Editing a minibinder against ribonuclease P protein component

The target is the ribonuclease P protein component from Cytophagales.

Target sequence: MPSGVSASAEEKPEQKVRSYSFPKEEHLCRKKLIDELFGRGSSFGLYPLRLVWLPTDASVAAPPQVLVSVSKRSFKRAVDRNELKRLMREAYRLNKHRLTEAAGGHSIGQLAIIYTGKEKKPFALVEKKLISGLERLLTEPYVAPATKDRKKRP

Starting minibinder: NEEEELIEEFLRYFSRFMLASSLDDDEEDEEYYQEARSEFYSFLSENGLGEIGTVIFEIEGTVFYREEDGDVSVYDAEEEQ

This is the structural model for those sequences.
């Protein structure tokens, strides 16, 4: 009983199932990885954010390890820092696909998203700047530090 | 290029200091914070950077300013004029 109609279909592009989750295994929290990020990471600023990042081997299939940072020097009250961290994580969660689903560009191993402003900015601005930062990460040159260093280790 | 290397080093010390002051894992490691803070301000002093009340660097539209109380604040250059 062969099918007689192997017609061409108007195939729609395969629809991606996009995840907006930011699960704990993607949170950068291991001290060794954090030390490596700030020892060798490259960075750029898009006020009120600064992004610090390390590339990883393209053969690594794991998503980036990400942390958000809001300084006690800028915001004295823990409630204010936690609110801003939640806002930054939300912005990342909604937009991480711009980094993880891009064709081409760097494979990112670790990323720190640092809030450098002294006042809370609206979510729309923070999200806009984060989107710009994530897209810039795809093509930003990685600049390794000079290797002579003083206090890198005891 | 010594100036570019100095800026990169500044940004590493600054970023580590900002991270140390915000620990994302509920851990507040006072020793780690104090070390990062001390290293940052020693770096400024050793390189003659950050005279009180002055701009330390302006980098890609971001201003790093040494406040009167000695803190380093970050501003958007577009808003500082």
């Amino acid at each position: 009983m062969p099918s007689g109609v192997s017609a061409s279909a108007e195939e729609k592009p395969e629809q991606k199932v996009r995840s907006y989750s930011f699960p704990k295994e993607e949170h950068l929290c291991r001290k060794k990885l954090i030390d490596e990020l700030f020892g060798r990471g490259s960075s750029f600023g898009l006020y009120p954010l600064r992004l610090v990042w390390l590339p990883t081997d393209a053969s690594v299939a794991a998503p980036p390890q990400v942390l958000v940072s809001v300084s006690k020097r800028s915001f004295k009250r823990a409630v204010d820092r936690n609110e801003l961290k939640r806002l930054m994580r939300e912005a990342y969660r909604l937009n991480k696909h711009r980094l993880t689903e891009a064709a081409g560009g760097h494979s990112i191993g670790q990323l720190a998203i640092i809030y450098t402003g002294k006042e809370k900015k609206p979510f729309a601005l923070v999200e806009k700047k984060l989107i710009s930062g994530l897209e810039r990460l795809l093509t930003e040159p990685y600049v390794a530090p000079a290797t002579k260093d003083r206090k890198k280790r005891p | 290029n010594e100036e570019e290397e100095l800026i990169e080093e500044f940004l590493r010390y600054f970023s580590r200091f900002m991270l140390a002051s915000s620990l994302d894992d509920d851990e507040e490691d006072e020793e780690y914070y104090q070390e990062a803070r001390s290293e940052f301000y020693s770096f400024l002093s050793e390189n003659g950077l950050g005279e009180i009340g002055t701009v330390i660097f302006e980098i890609e539209g971001t201003v790093f300013y040494r406040e009167e109380d000695g803190d380093v604040s970050v501003y958007d250059a577009e808003e500082e004029q």

All structures and binding effects described here are computed predictions, not measurements.

Round 1. The binder receives E8→R, R16→Y, S21→A and T62→S. In its first helix, E8 grazes target V143, R16 pairs with target D35 and lies against F38, and S21 rests on target S71, with a backbone hydrogen bond to K72. T62, in the second strand, has no steady partner. Together the edits are predicted to boost binding, and all are carried forward. R8 settles against V143, Y16 keeps F38 without the salt bridge, A21 preserves the serine's contacts, and S62 brushes target Y47. Extra packing may help, but no single edit can be credited.

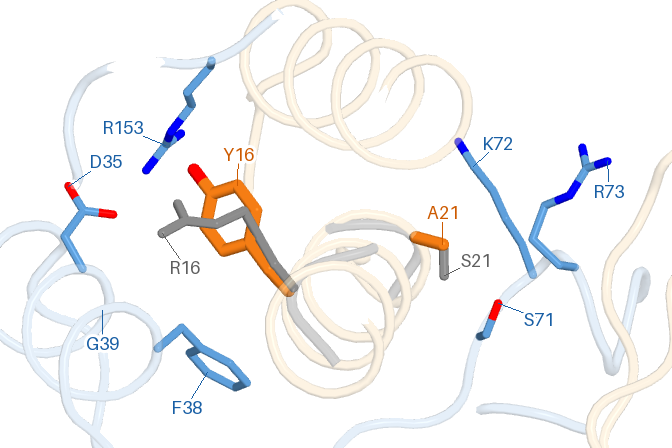
S21→A and R16→Y near target D35, F38, S71 and K72, with old side chains gray, new ones orange and target residues blue. Each close-up shows one of several predicted models, with close polar atoms joined by dashes; the discussion ignores those that don't recur across predictions.

Round 2. Next come binder edits S15→D and E60→D. Helix residue S15 touches target F38, while loop residue E60 contacts target F44 and G45 and forms salt bridges with R50 and R136. Predicted binding is stronger, and this becomes the best design so far. D15 lies against target F38, V52 and I114 and pairs with R50, whereas the shorter D60 keeps only G45. Filling that site while answering the arginine's positive charge plausibly outweighs the loop's losses.

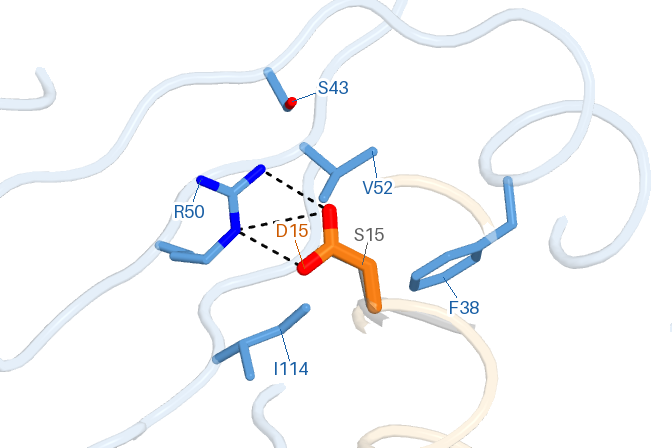
S15→D with target F38, R50, V52 and I114.

Round 3. D15→Q changes the binder's partner for target R50, and F17→Y alters a helix residue resting on target R73. The pair is predicted to be neutral and is not kept. Q15 retains the packing and hydrogen-bonds to target S43 and R50, while Y17 only skims R73. Charge at position 15 may therefore be dispensable, although new salt bridges, including binder D60 to R50, could be compensating.

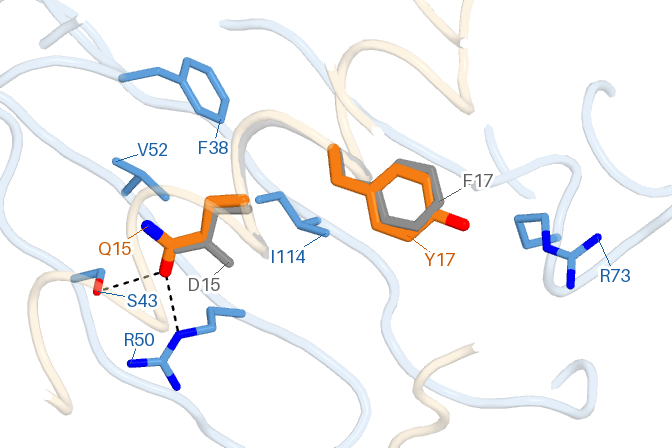
D15→Q and F17→Y with target F38, S43, R50 and R73.

Round 4. The binder takes D60→H and S73→D. D60 hydrogen-bonds to the backbone of target G45, and binder S73, in the third strand, to target K118. These edits are predicted to diminish binding and are dropped. H60 loses the hydrogen bond, while D73 gains salt bridges to target R73 and K118. The loop's loosened hold may be the cost, since both acids tried at position 60 can make that bond.

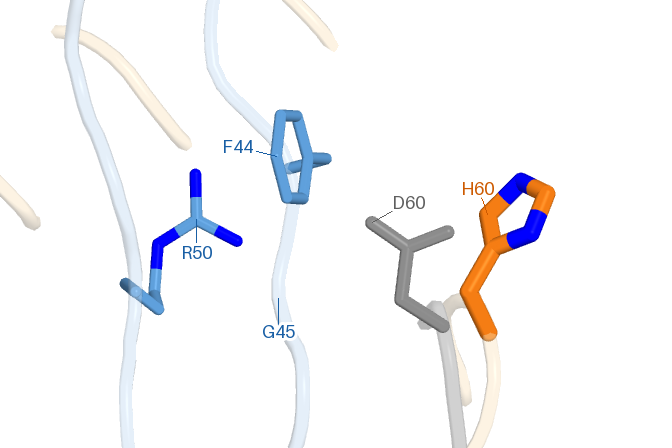
D60→H beside target F44, G45 and R50.

Round 5. This round combines binder edits D15→N, Y16→R, A21→S and I59→E. D15 occupies the site beside target R50, Y16 touches target F38 and R153, and A21 meets target S71, K72 and R73. I59, in the first strand, has no lasting target contact. Predicted binding is far weaker, and the set is discarded. The complex is too uncertain to read contacts from. Positions 16 and 21 merely regain their starting residues, which casts suspicion on N15 or E59 without isolating either.

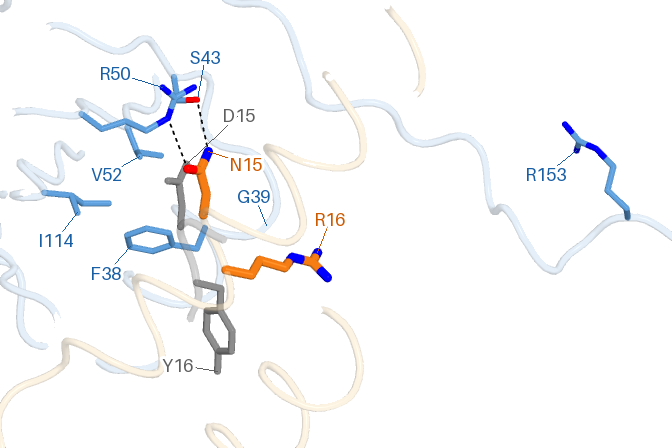
D15→N and Y16→R with target F38, R50, V52 and R153.

Round 6. The binder edits are Y13→F, D15→T, A21→G and D71→E. Helix residue Y13 has no regular partner, D15 pairs with target R50, A21 sits against target S71, and strand residue D71 pairs with target R73. The combination is predicted to be strongly deleterious and is set aside. F13 remains unengaged and E71 keeps its salt bridge, but T15 and G21 make only faint contact. Threonine and glycine both favor helices less than alanine does, so a less stable, less snug helix is a plausible cause.

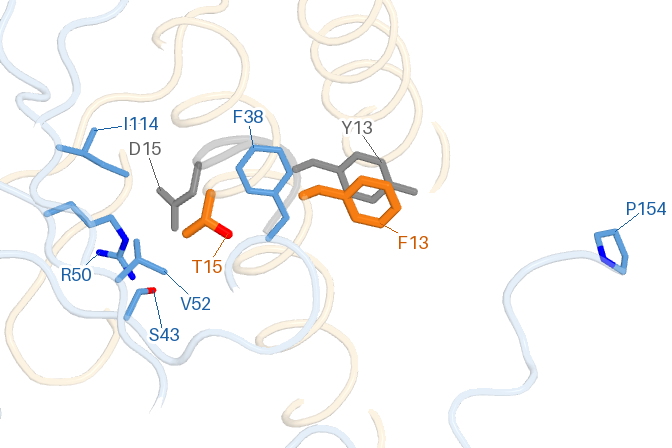
D15→T and Y13→F with target F38, R50, V52 and P154.

Round 7. M18→Y, S22→T, E39→W and V74→N enter the binder together. In the first helix, M18 touches target I114, both M18 and S22 hydrogen-bond to target S69, and S22 also meets V70 and K85. Strand residue V74 lies on target Y47 and T116, while E39, in the second helix, has no steady contact. Predicted binding falls sharply, so none is retained. No reliable placement emerges. Crowding near S69 or a polar residue against Y47 could be responsible, but these remain guesses.

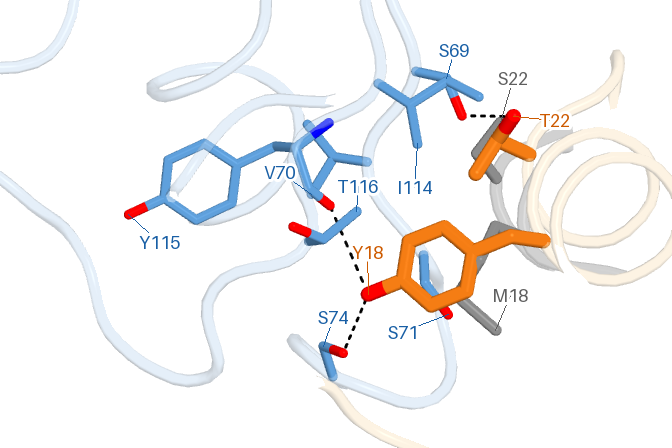
M18→Y and S22→T near target S69, V70, S71 and I114.

Round 8. D15→S restores the binder's original serine, alongside V74→T. D15 sits among target F38, R50, V52 and I114, and V74 covers target Y47 and T116. The edits are predicted to diminish binding greatly and are rejected. S15 hardly reaches its neighbors, and T74 gains a hydrogen bond to the T116 backbone but leaves Y47. Lost packing at either site could explain the decline.

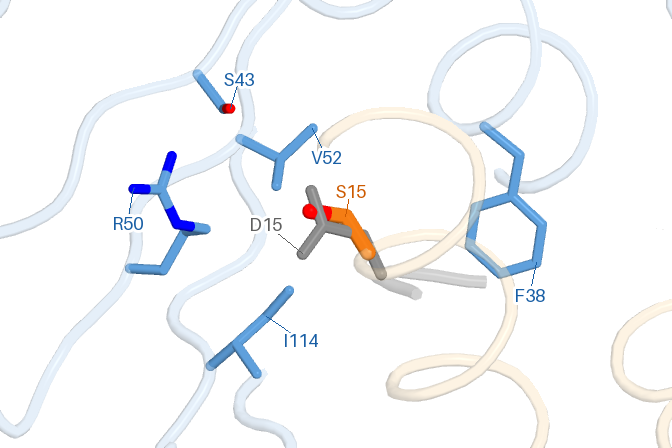
D15→S with target F38, R50, V52 and I114.

Round 9. A single edit, D15→E, lengthens the binder acid that pairs with target R50. Predicted binding is essentially unchanged, so D15 stays. E15 keeps the salt bridge and the surrounding packing, and adds a hydrogen bond to target S43. The site seems to accommodate either acid, with no net reward for the extra reach.

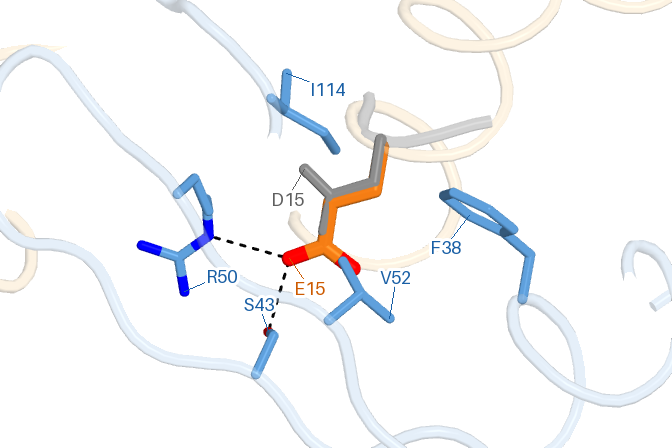
D15→E with target F38, S43, R50, V52 and I114.

Round 10. The binder now tries D15→I and A21→N, at the residues facing target R50 and the target's S71–R73 loop, respectively. The pair is predicted to be highly deleterious and is abandoned. I15 touches target R50, V52 and I114, but loses F38 and cannot form a salt bridge. N21 only brushes the loop and lacks the backbone bond to target K72. The arginine may need a polar partner here, or asparagine may fit poorly against the loop.

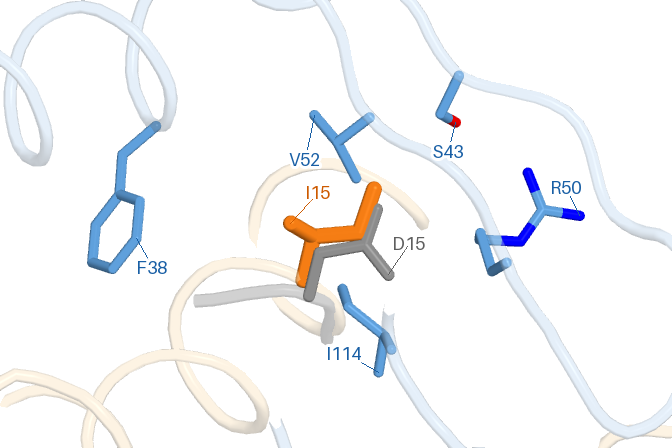
D15→I with target F38, R50, V52 and I114.

Round 11. Y33→E replaces a residue in the binder's second helix that leans on target K72 and hydrogen-bonds to target R73. The edit is predicted to be neutral, and Y33 remains. E33 forms a salt bridge with K72 instead. Charge pairing appears to compensate for the tyrosine's lost contacts.

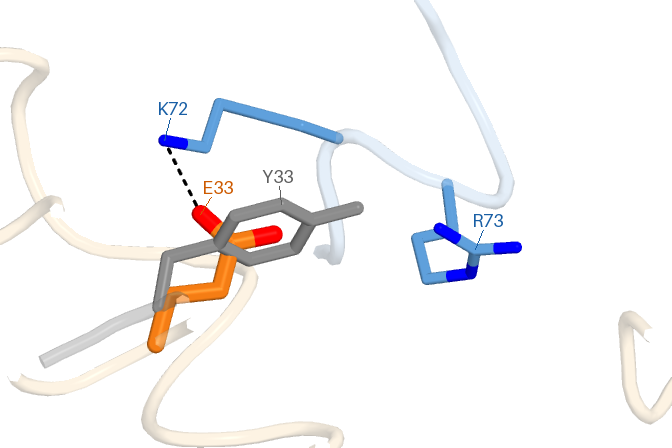
Y33→E beside target K72 and R73.

Round 12. The binder receives L23→F, S73→R, Y75→R and D76→L. Loop residue L23 grazes target K72. Along the third strand, S73 hydrogen-bonds to target K118, Y75 skims target Y47, and D76 rests against it. Predicted binding is much weaker, and the edits go no further. F23, R75 and L76 roughly preserve the old contacts, but the arginine at binder position 73 puts positive charge next to K118. Repulsion is a likely contributor, especially as the set also adds another arginine and removes an acid.

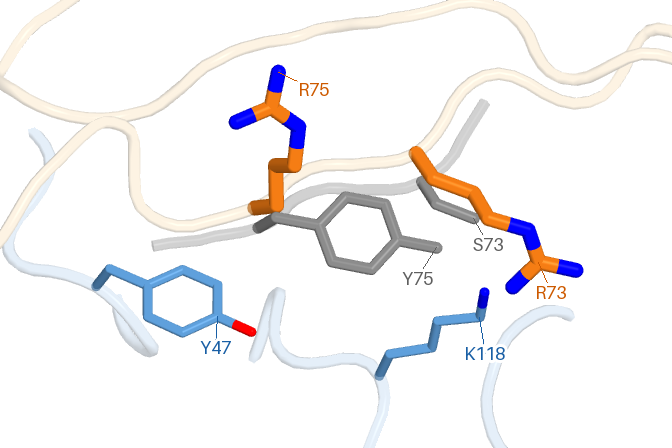
S73→R and Y75→R with target Y47 and K118.

Round 13. F64→H changes a residue in the binder's second strand that has only glancing contact with target R50. This edit alone is predicted to diminish binding severely, so F64 is retained. H64 has no steady partner, the binder shifts, and binder F14 and M18 lose their contacts with target R50 and I114, respectively. So light a direct contact hardly explains the loss. The hydrophobic ring may instead support the fold that positions the first helix.

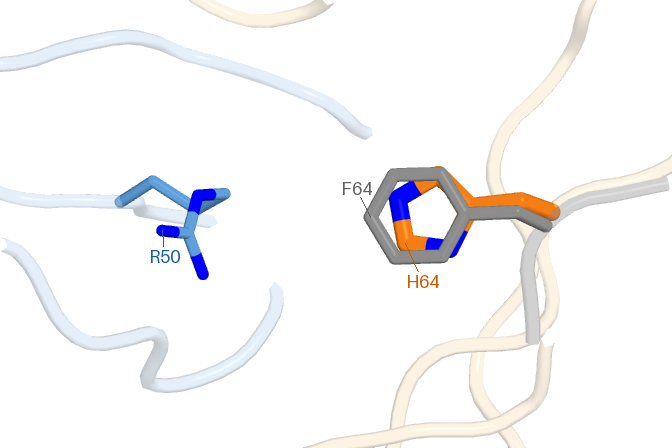
F64→H near target R50.

Round 14. E5→D and Y13→F both fall in the binder's first helix, where E5 brushes target A146 and Y13 has no consistent contact. Predicted binding holds about level, and the best design so far stands. D5 lies closer against A146, while F13 stays unengaged. These positions appear tolerant of conservative edits, making Y13→F an unlikely cause of the loss in round 6.

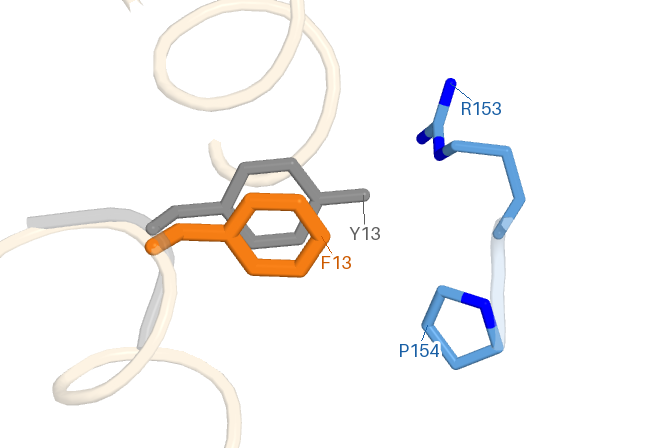
Y13→F with target R153 and P154.

Round 15. The binder edits are L11→M, M18→I, E67→W and V74→L. Helix residues L11 and M18 touch target R50 and I114, respectively, and V74 meets target Y47 and T116. E67, in the second strand, has no stable partner. The set is predicted to be strongly deleterious and is not adopted. The binder's position cannot be modelled with confidence, so contacts offer no explanation. The edits at 11, 18 and 74 all stay hydrophobic, hinting that shape matters too, though W67 could also be responsible.

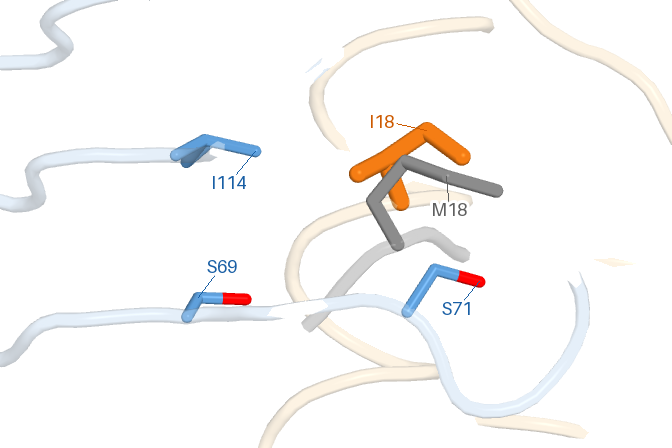
M18→I near target S69, S71 and I114.

Round 16. L19→M alters a residue in the binder's first helix that nestles against target F38 and L67. The edit is predicted to boost binding and is carried forward. M19 keeps those neighbors and also reaches target I34, probably because its longer, flexible chain fits this hydrophobic patch better. Nearby, binder S22 trades its hydrogen bond to target S69 for bonds to V70 and K85, and binder M18 leaves target I114. Binder E30 also pairs with target K72, so small rearrangements may contribute.

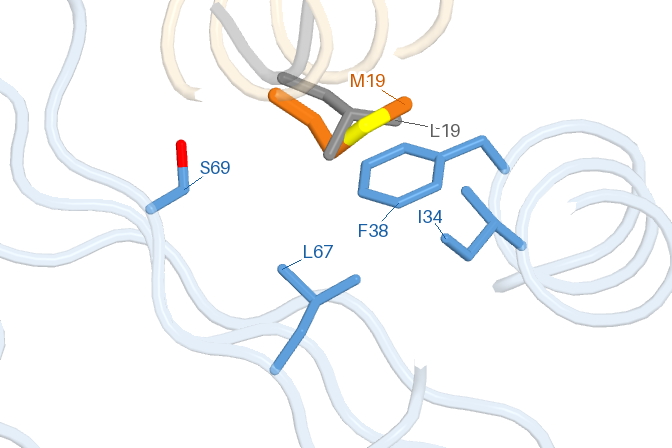
L19→M with target I34, F38, L67 and S69.

Round 17. E9→Q removes the charge from a binder helix residue that lightly touches target R150. The edit is predicted to be neutral and is left out. Q9 has no steady contact, while binder E5 settles against target A146. The marginal contact with R150 probably contributes little.

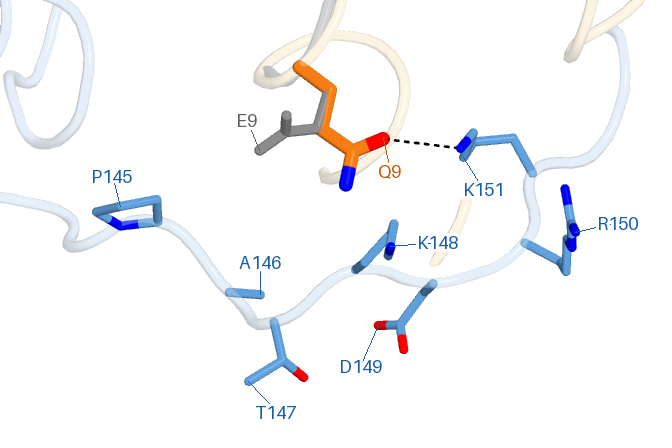
E9→Q near target A146, K148 and R150.

The best design overall comes from round 16 and carries E8→R, S15→D, R16→Y, L19→M, S21→A, E60→D and T62→S. Its complex is modelled with confidence, and its predicted binding is far stronger than the starting design's.

Final minibinder: NEEEELIREFLRYFDYFMMAASLDDDEEDEEYYQEARSEFYSFLSENGLGEIGTVIFEIDGSVFYREEDGDVSVYDAEEEQ

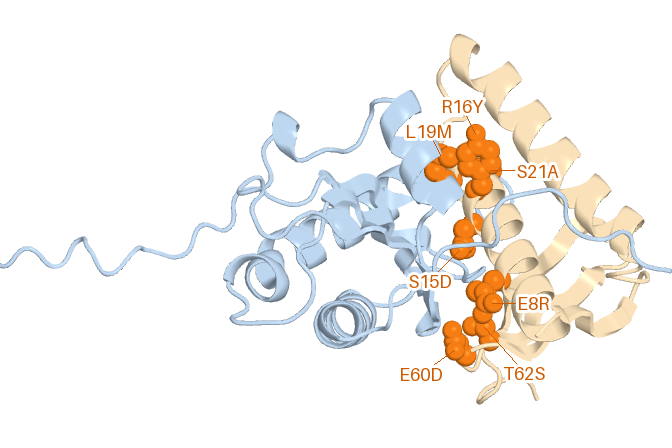
The whole final complex, with the target pale blue, the binder pale orange and side chains that differ from the start as orange spheres.

The predictions favor an interface carried mainly by the binder's first helix. Position 15 suits a polar side chain that both packs among target F38, V52 and I114 and engages R50: aspartate or glutamate, and probably glutamine. Position 19 favors methionine over leucine against target I34, F38 and L67. Binder Y16 covers F38, while small residues, A21 and S22, let the helix hydrogen-bond to the target's V70–K72 stretch.

Around that helix, the predictions favor keeping binder F64, an acid at position 60 beside target G45, and valine at 74 against target Y47. Binder position 33 accepts tyrosine or glutamate near target K72, and the conservative edits tried at positions 5, 9 and 13 make little predicted difference.

The clearest single edit to avoid is F64→H. Other cautions rest on combined edits: serine, threonine, asparagine or isoleucine at binder position 15, glycine or asparagine at 21, replacing M18 or V74, and placing positive charge beside target K118. Added salt bridges do not by themselves ensure stronger predicted binding, and seem most useful where the side chain also fits snugly.